The target is a TonB C-terminal domain-containing protein from Flavobacteriaceae.

Target sequence: MNKKSVLQEVDTIINFTSVDASPTFNACKDIIDKEAKSNCFRTQLYKQVSVQLAKHRLVAKNPVDEMIQLEVIINSKGEIAIKKIESSSLIRENIIGLDSILNLSVKALPKIFPAIKRGIPVTTLYKLPIQIQVK

Starting nanobody binder, numbered sequentially along the chain: QVQLVESGGGLVQPGGSLRLSCAASGFTISNRLMSWVRQAPGEGFEWVSSISPGGRTDDGDSAKGRFTTSRDDAKNTLYLQMSNLQPEDTGVYYCATFGVSSPGGISISWGQGTQVTVSS

Structure prediction before any mutation:
Amino acid sequence: MNKKSVLQEVDTIINFTSVDASPTFNACKDIIDKEAKSNCFRTQLYKQVSVQLAKHRLVAKNPVDEMIQLEVIINSKGEIAIKKIESSSLIRENIIGLDSILNLSVKALPKIFPAIKRGIPVTTLYKLPIQIQVK
Amino acid sequence: QVQLVESGGGLVQPGGSLRLSCAASGFTISNRLMSWVRQAPGEGFEWVSSISPGGRTDDGDSAKGRFTTSRDDAKNTLYLQMSNLQPEDTGVYYCATFGVSSPGGISISWGQGTQVTVSS
């Protein structure tokens, strides 16, 4: 019954800069130029994550002015998820529910067109910097 | 340094109105997404509304029909006009600002909040 799932191939993560076409939000679908399409993806990702983050309140025990790195994976099916949150232990202890809020915000993003390499949908990773300031 | 200061909260009777302000300093709000969230006593946070740089608003369920979010980019201030207030609207109201730049990513700042109390 489950033998086929054991052999399911692992999505190989392809370097974002080495793909032939970047992941693509619907708003960017008609852009032909490779660099313009990639820039549109970045702009839309930042915008849509911001829209979701705007629906939450980060509460800090102590003042925080810190940078975190959000490793976002876009799989070959176009699903967006957090792979890793790179943050200091101090920020994680200071901001209650930071990981939960970040995961909820990225989970709320739509399914998009995946990156393409040699005509094949591939999994890519994108690092999203977030500067968090709470006084 | 980025600062957001909420004001305009207070005690009001049911059915009353309040106008909240969120004054920004250290940056301009003109290209920023701005939002209001609130927290009632003993509850989690509830999204109230967001407003885009172009002025388009997106309202949470509790705000529709009763609250109007606006921005005055010349005064660097975000507003929340609340009408027909009910006891369930009691809470601390926070504003936030979201800056987007490539390759810098997203920058986020919150205010400290202003108290709204709706009680007879």

All structures and mutational effects described here are computed predictions, not measurements.

The first mutant has asparagine in place of Gly54, glycine in place of Phe98, arginine in place of Gly105 and tyrosine in place of Ile108. The predicted outcome is a greatly destabilized complex, with no reliable placement of the binder. Phe98 originally rests against target Ser50, Leu53 and Ala54, so losing its ring plausibly contributes. The starting design remains the parent sequence.

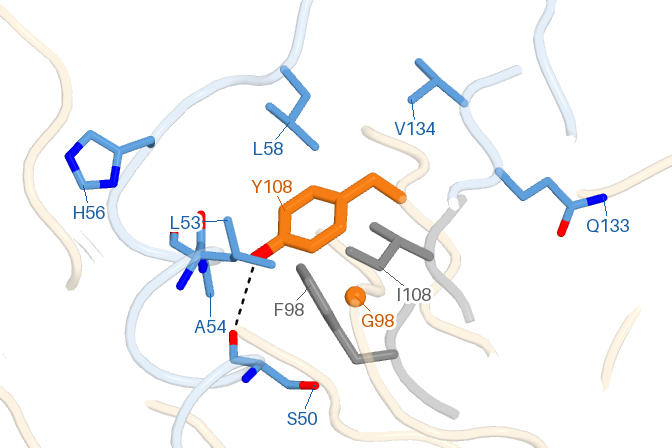
Tyrosine in place of Ile108 and glycine in place of Phe98 near target Leu53, Ala54 and Leu58, with old side chains gray, new ones orange and target residues blue. Dashes in these pictures mark polar contacts in a single prediction; a bond that most other predictions lack is treated as absent in the text.

Tyrosine in place of Phe98, lysine in place of Ser107 and leucine in place of Ser109 are predicted to make the nanobody bind far worse. Leucine cannot reproduce serine's side-chain hydrogen bond to target Gln133, but without a dependable structure the cause is uncertain.

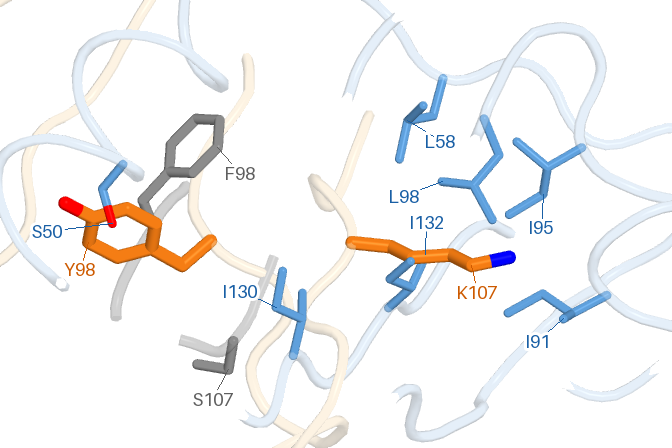
Binder Tyr98 and Lys107, overlaid on the parent pose, with target Ser50, Leu58 and Ile130.

When leucine in place of Pro103, valine in place of Gly104 and tyrosine in place of Ile108 are modeled, the complex is strongly destabilized and its geometry uncertain. Ile108 contacts target Ile130 and pairs through its backbone with target Gln131 and Gln133, an arrangement that a bulky ring may disturb.

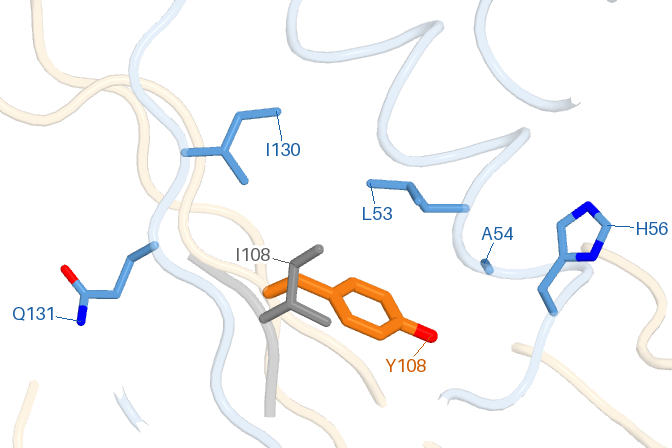
Tyrosine in place of Ile108, near target Leu53, His56 and Ile130.

Here isoleucine in place of Leu33, lysine in place of Ser35, glycine in place of Asp58 and isoleucine in place of Ser107 sharply lower predicted binding. No clear pose emerges. The small Ser35 hydrogen-bonds to the backbone of target Ala54, where lysine may not fit.

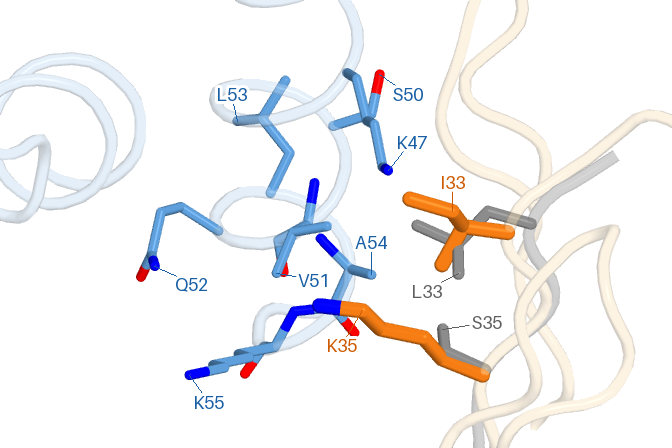
Binder Ile33 and Lys35, overlaid on the parent pose, with target Ser50, Val51 and Ala54.

If tyrosine in place of Val100, leucine in place of Gly104 and lysine in place of Ser107 are introduced, binding is expected to improve. Valine reaches only target Tyr46, whereas the larger tyrosine also covers Lys47 and Ser50 on that helix. Binder Ile106 gains contact with target Ile130. Since Leu104 and Lys107 only graze the target, Tyr100 is the likeliest contributor, though it is not tested alone. This mutant becomes the parent sequence.

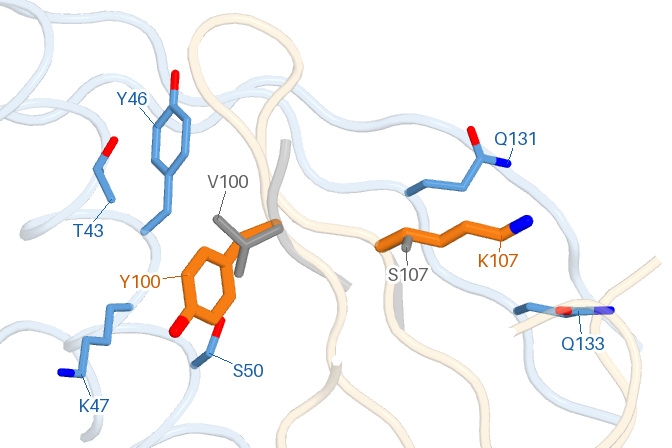
Tyrosine in place of Val100 and lysine in place of Ser107, with target Tyr46, Lys47, Ser50 and Gln131.

Taken together, aspartate in place of Ser35, methionine in place of Ser101, glutamate in place of Ser102 and tryptophan in place of Ile106 appear to strongly disfavor modeled binding, leaving no credible pose. Ile106 nestles among target Tyr46, Val49, Leu128 and Ile130, a hydrophobic site that tryptophan may overfill.

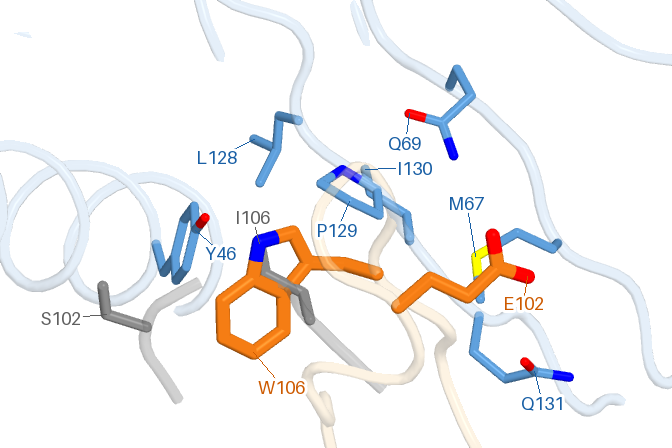
Binder Trp106 and Glu102, overlaid on the parent pose, with target Tyr46, Leu128 and Ile130.

With alanine in place of Phe98, isoleucine in place of Tyr100, tyrosine in place of Gly105 and serine in place of Lys107, the predicted outcome is a much less stable complex. The binder shifts, and Ile100 takes over Phe98's site on target Ser50, Leu53 and Ala54. The two lost rings may normally hold the CDR3 loop in register.

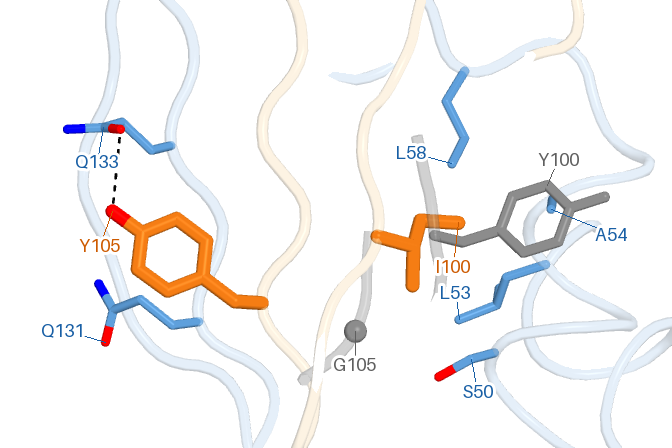
Binder Ile100 and Tyr105, with the parent overlaid on the new pose, near target Leu53, Gln131 and Gln133.

Alanine in place of Ser35, leucine in place of Ser101 and arginine in place of Ser102 are predicted to make the nanobody bind worse. The hydrogen bonds from Ser35 to target Ala54 and from Ser102 to target Arg42 disappear, and Tyr100 leaves target Lys47 and Ser50. New backbone bonds to target Arg42 and Tyr46 apparently do not compensate.

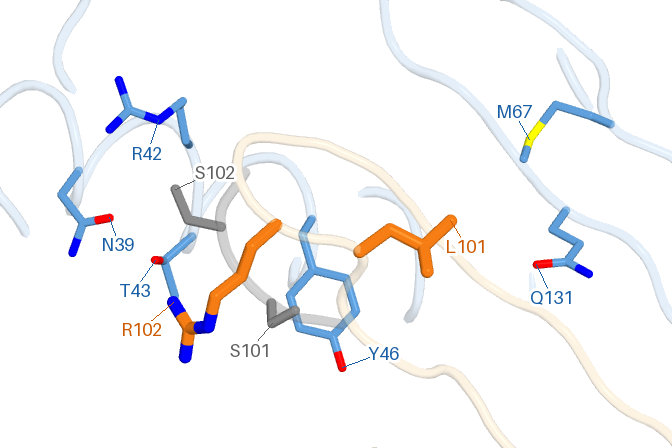
Arginine in place of Ser102 and leucine in place of Ser101, with target Asn39, Arg42 and Tyr46.

When tryptophan in place of Tyr100, serine in place of Gly105 and threonine in place of Ser109 are modeled, the complex is greatly destabilized. Despite its size, tryptophan only brushes target Tyr46. The grip on the target strand also loosens, as Ile106 loses target Leu128 and Pro129, and Ile108 loses target Ile130.

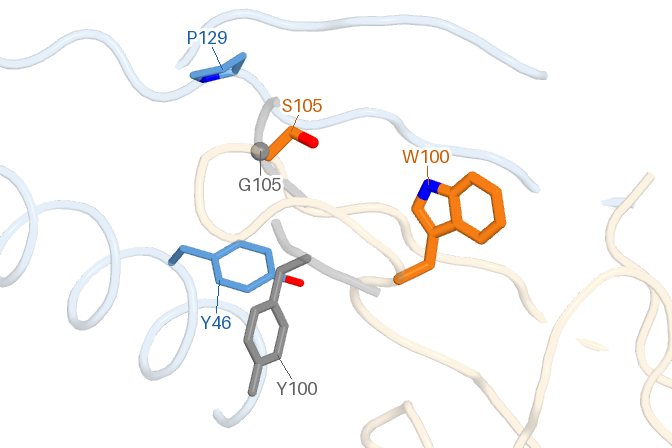
Binder Trp100 and Ser105, with the parent overlaid on the new pose, near target Tyr46 and Pro129.

Here aspartate in place of Pro103, leucine in place of Gly105 and histidine in place of Ser109 steeply lower predicted binding, and the binder cannot be placed reliably. The Pro103 backbone hydrogen-bonds to target Tyr46, and rigid proline and flexible glycine may together shape the turn that allows this.

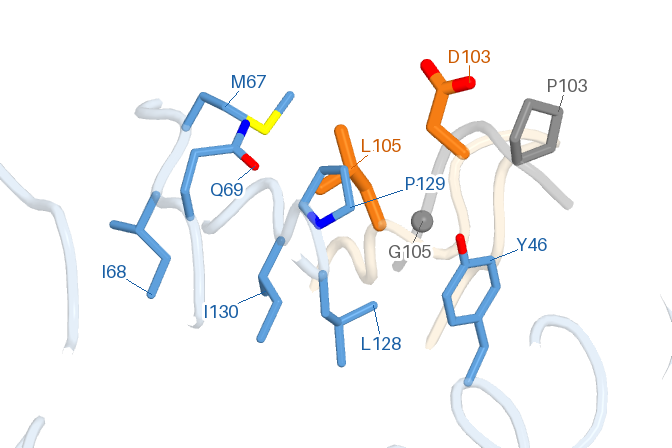
Binder Leu105 and Asp103, overlaid on the parent pose, with target Tyr46, Leu128 and Pro129.

If serine in place of Met34, isoleucine in place of Thr57, tyrosine in place of Phe98 and leucine in place of Ser109 are introduced, binding is expected to improve. Binder residues 34 and 57 make no lasting target contact, Tyr98 keeps phenylalanine's contacts, and Leu109 lies against target Gln133 without the former hydrogen bond. Elsewhere, Ile108 gains target Leu58 and Ile132, and Pro103 gains target Arg42. Tyr98, Lys107 and Leu109 fare poorly together in the second mutant, so their effect seems to depend on the surrounding sequence. All four mutations enter the parent sequence.

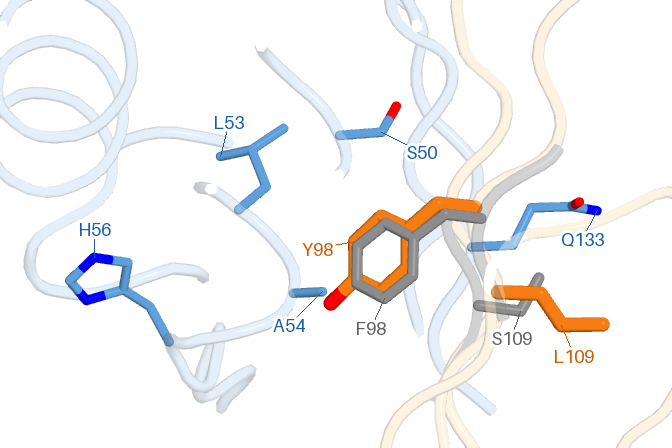
Tyrosine in place of Phe98 and leucine in place of Ser109, with target Ser50, Leu53, Ala54 and Gln133.

Taken together, methionine in place of binder Ser50, valine in place of Pro103 and tyrosine in place of Gly105 appear to heavily disfavor modeled binding. No trustworthy pose results, perhaps because the altered turn no longer fits against target Arg42 and Tyr46.

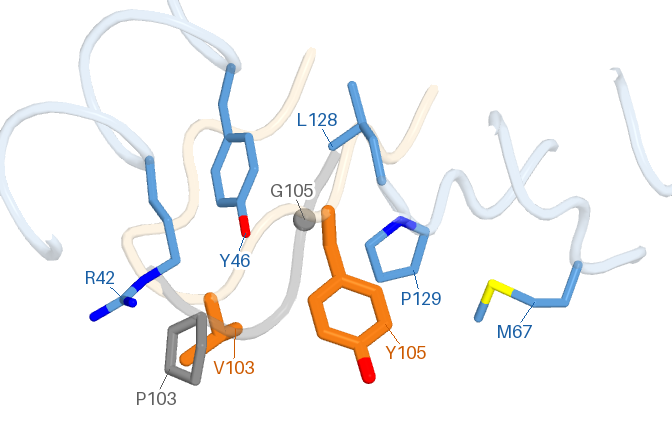
Binder Val103 and Tyr105, overlaid on the parent pose, with target Arg42, Tyr46 and Pro129.

With arginine in place of Leu33, tryptophan in place of Tyr100, arginine in place of Ser102 and proline in place of Gly105, the predicted outcome is a severely destabilized, poorly defined complex. Arg33 would bring charge to leucine's site on target Val51 and Ala54. Ser102 hydrogen-bonds to target Asn39 and Arg42, and the latter may repel another arginine.

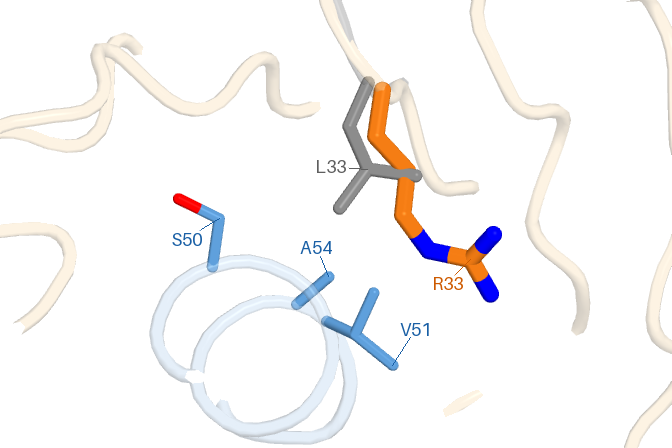
Arginine in place of Leu33, overlaid on the parent pose, with target Ser50, Val51 and Ala54.

Lysine in place of binder Ser50, aspartate in place of Ser101 and leucine in place of Ile108 are predicted to make the nanobody bind far worse, with no settled pose. The fit against target Leu58, Ile130 and Ile132 may require isoleucine's branching, although the two new charges could also be responsible.

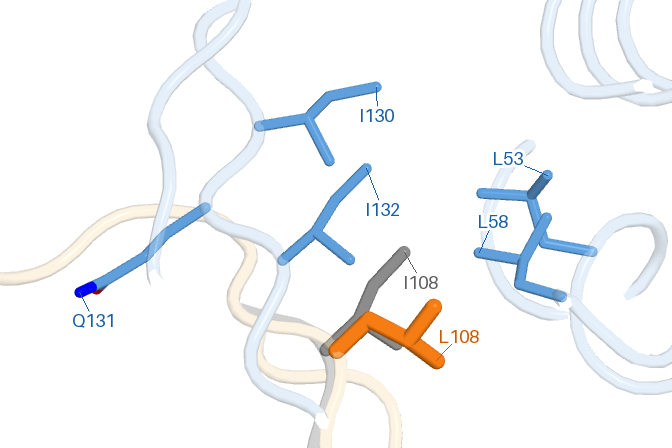
Leucine in place of Ile108, overlaid on the parent pose, with target Leu58, Ile130 and Ile132.

When isoleucine in place of Tyr100, glycine in place of Ser102 and serine in place of Leu109 are modeled, the complex is strongly destabilized. Ser109 regains its bond to target Gln133, but Ile100 misses target Lys47 and Ser50, Gly102 loses target Asn39 and Arg42, and Pro103 loses its helix contacts. Reduced coverage of the helix is a likely cause.

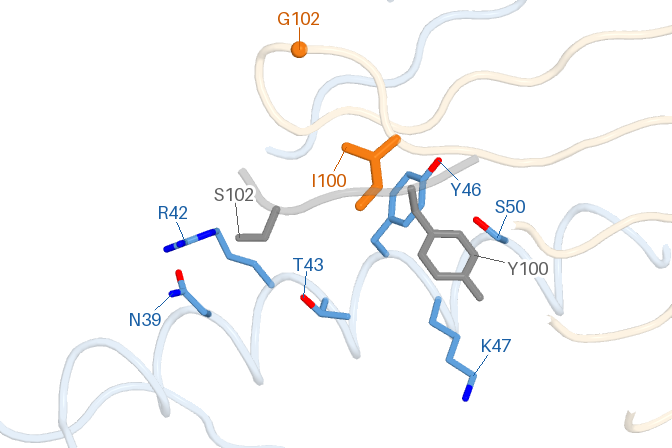
Isoleucine in place of Tyr100 and glycine in place of Ser102, with target Asn39, Arg42, Tyr46 and Lys47.

Here glycine in place of both Ser102 and Leu104, arginine in place of Gly105 and glutamate in place of Lys107 greatly lower predicted binding. Salt bridges form from Arg105 to target Asp65 and from binder Asp58 to target Lys55, yet they seem not to offset lost contacts with target Asn39, Arg42, Tyr46 and Val49.

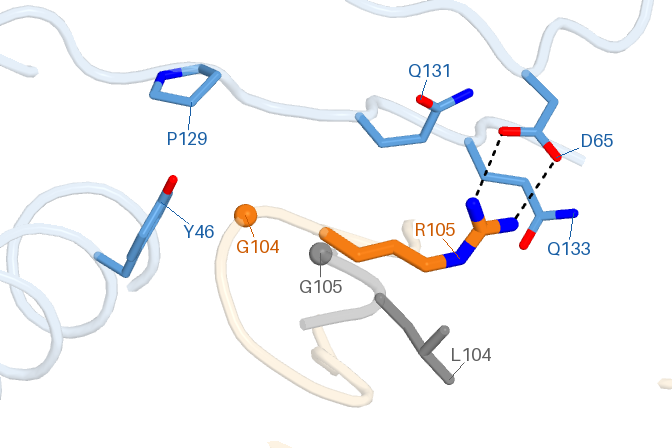
Binder Arg105 and Gly104, with the parent overlaid on the new pose, near target Asp65, Gln131 and Gln133.

If glycine in place of Leu104, alanine in place of Lys107 and leucine in place of Ile108 are introduced, binding is expected to weaken drastically, and no convincing pose is found. The first two positions hardly touch the target, which again suggests that the shape of Ile108 matters.

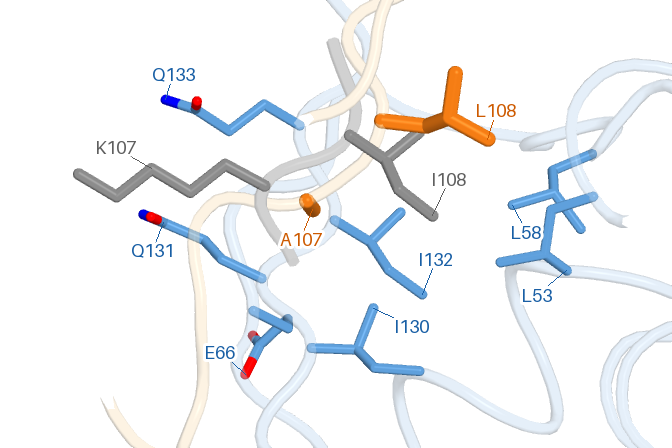
Binder Leu108 and Ala107, overlaid on the parent pose, with target Leu58, Ile130, Gln131 and Ile132.

Taken together, isoleucine in place of Leu33, glutamine in place of binder Ser50 and arginine in place of Gly105 appear to strongly disfavor modeled binding. Arg105 reaches target Met67 and Gln131, but Ile33 loses target Ala54, Tyr100 loses target Ser50, and Ser102 loses both hydrogen bonds. Once more, new contacts seem a poor exchange for those on the helix.

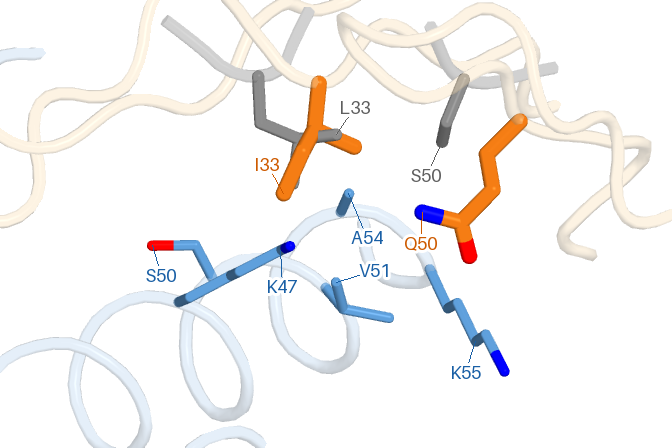
Isoleucine in place of Leu33 and glutamine in place of binder Ser50, with target Val51, Ala54 and Lys55.

The best design is the eleventh mutant, which carries Ser34, Ile57, Tyr98, Tyr100, Leu104, Lys107 and Leu109. It has a confidently modeled interface and is predicted to bind far better than the starting nanobody.

Final sequence: QVQLVESGGGLVQPGGSLRLSCAASGFTISNRLSSWVRQAPGEGFEWVSSISPGGRIDDGDSAKGRFTTSRDDAKNTLYLQMSNLQPEDTGVYYCATYGYSSPLGIKILWGQGTQVTVSS

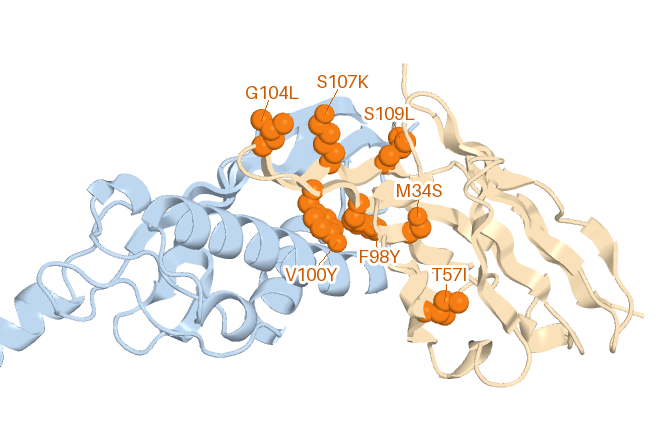
The final complex, with the target pale blue, the binder pale orange and the mutated side chains as orange spheres.

The predictions favor a binder whose CDR3 holds both the target helix from Asn39 to Lys55 and the target strand from Leu128 to Val134. Along the strand, they favor isoleucines at binder positions 106 and 108, combining hydrophobic packing with backbone pairing that Trp110 extends. Along the helix, they favor an aromatic ring at binder position 98, tyrosine at 100, leucine at 33 and small hydrogen-bonding serines at 35 and 102. Framework Phe45, Trp47 and Tyr94 add aromatic cover for target Lys55, Arg57 and Val59.

The predictions argue against replacing binder Pro103, Gly105 or Ile108, placing tryptophan at 100 or 106, adding charge at 33, 35 or 102, and giving up helix contacts for salt bridges elsewhere. Because every mutant combines several mutations, each of these preferences remains an inference.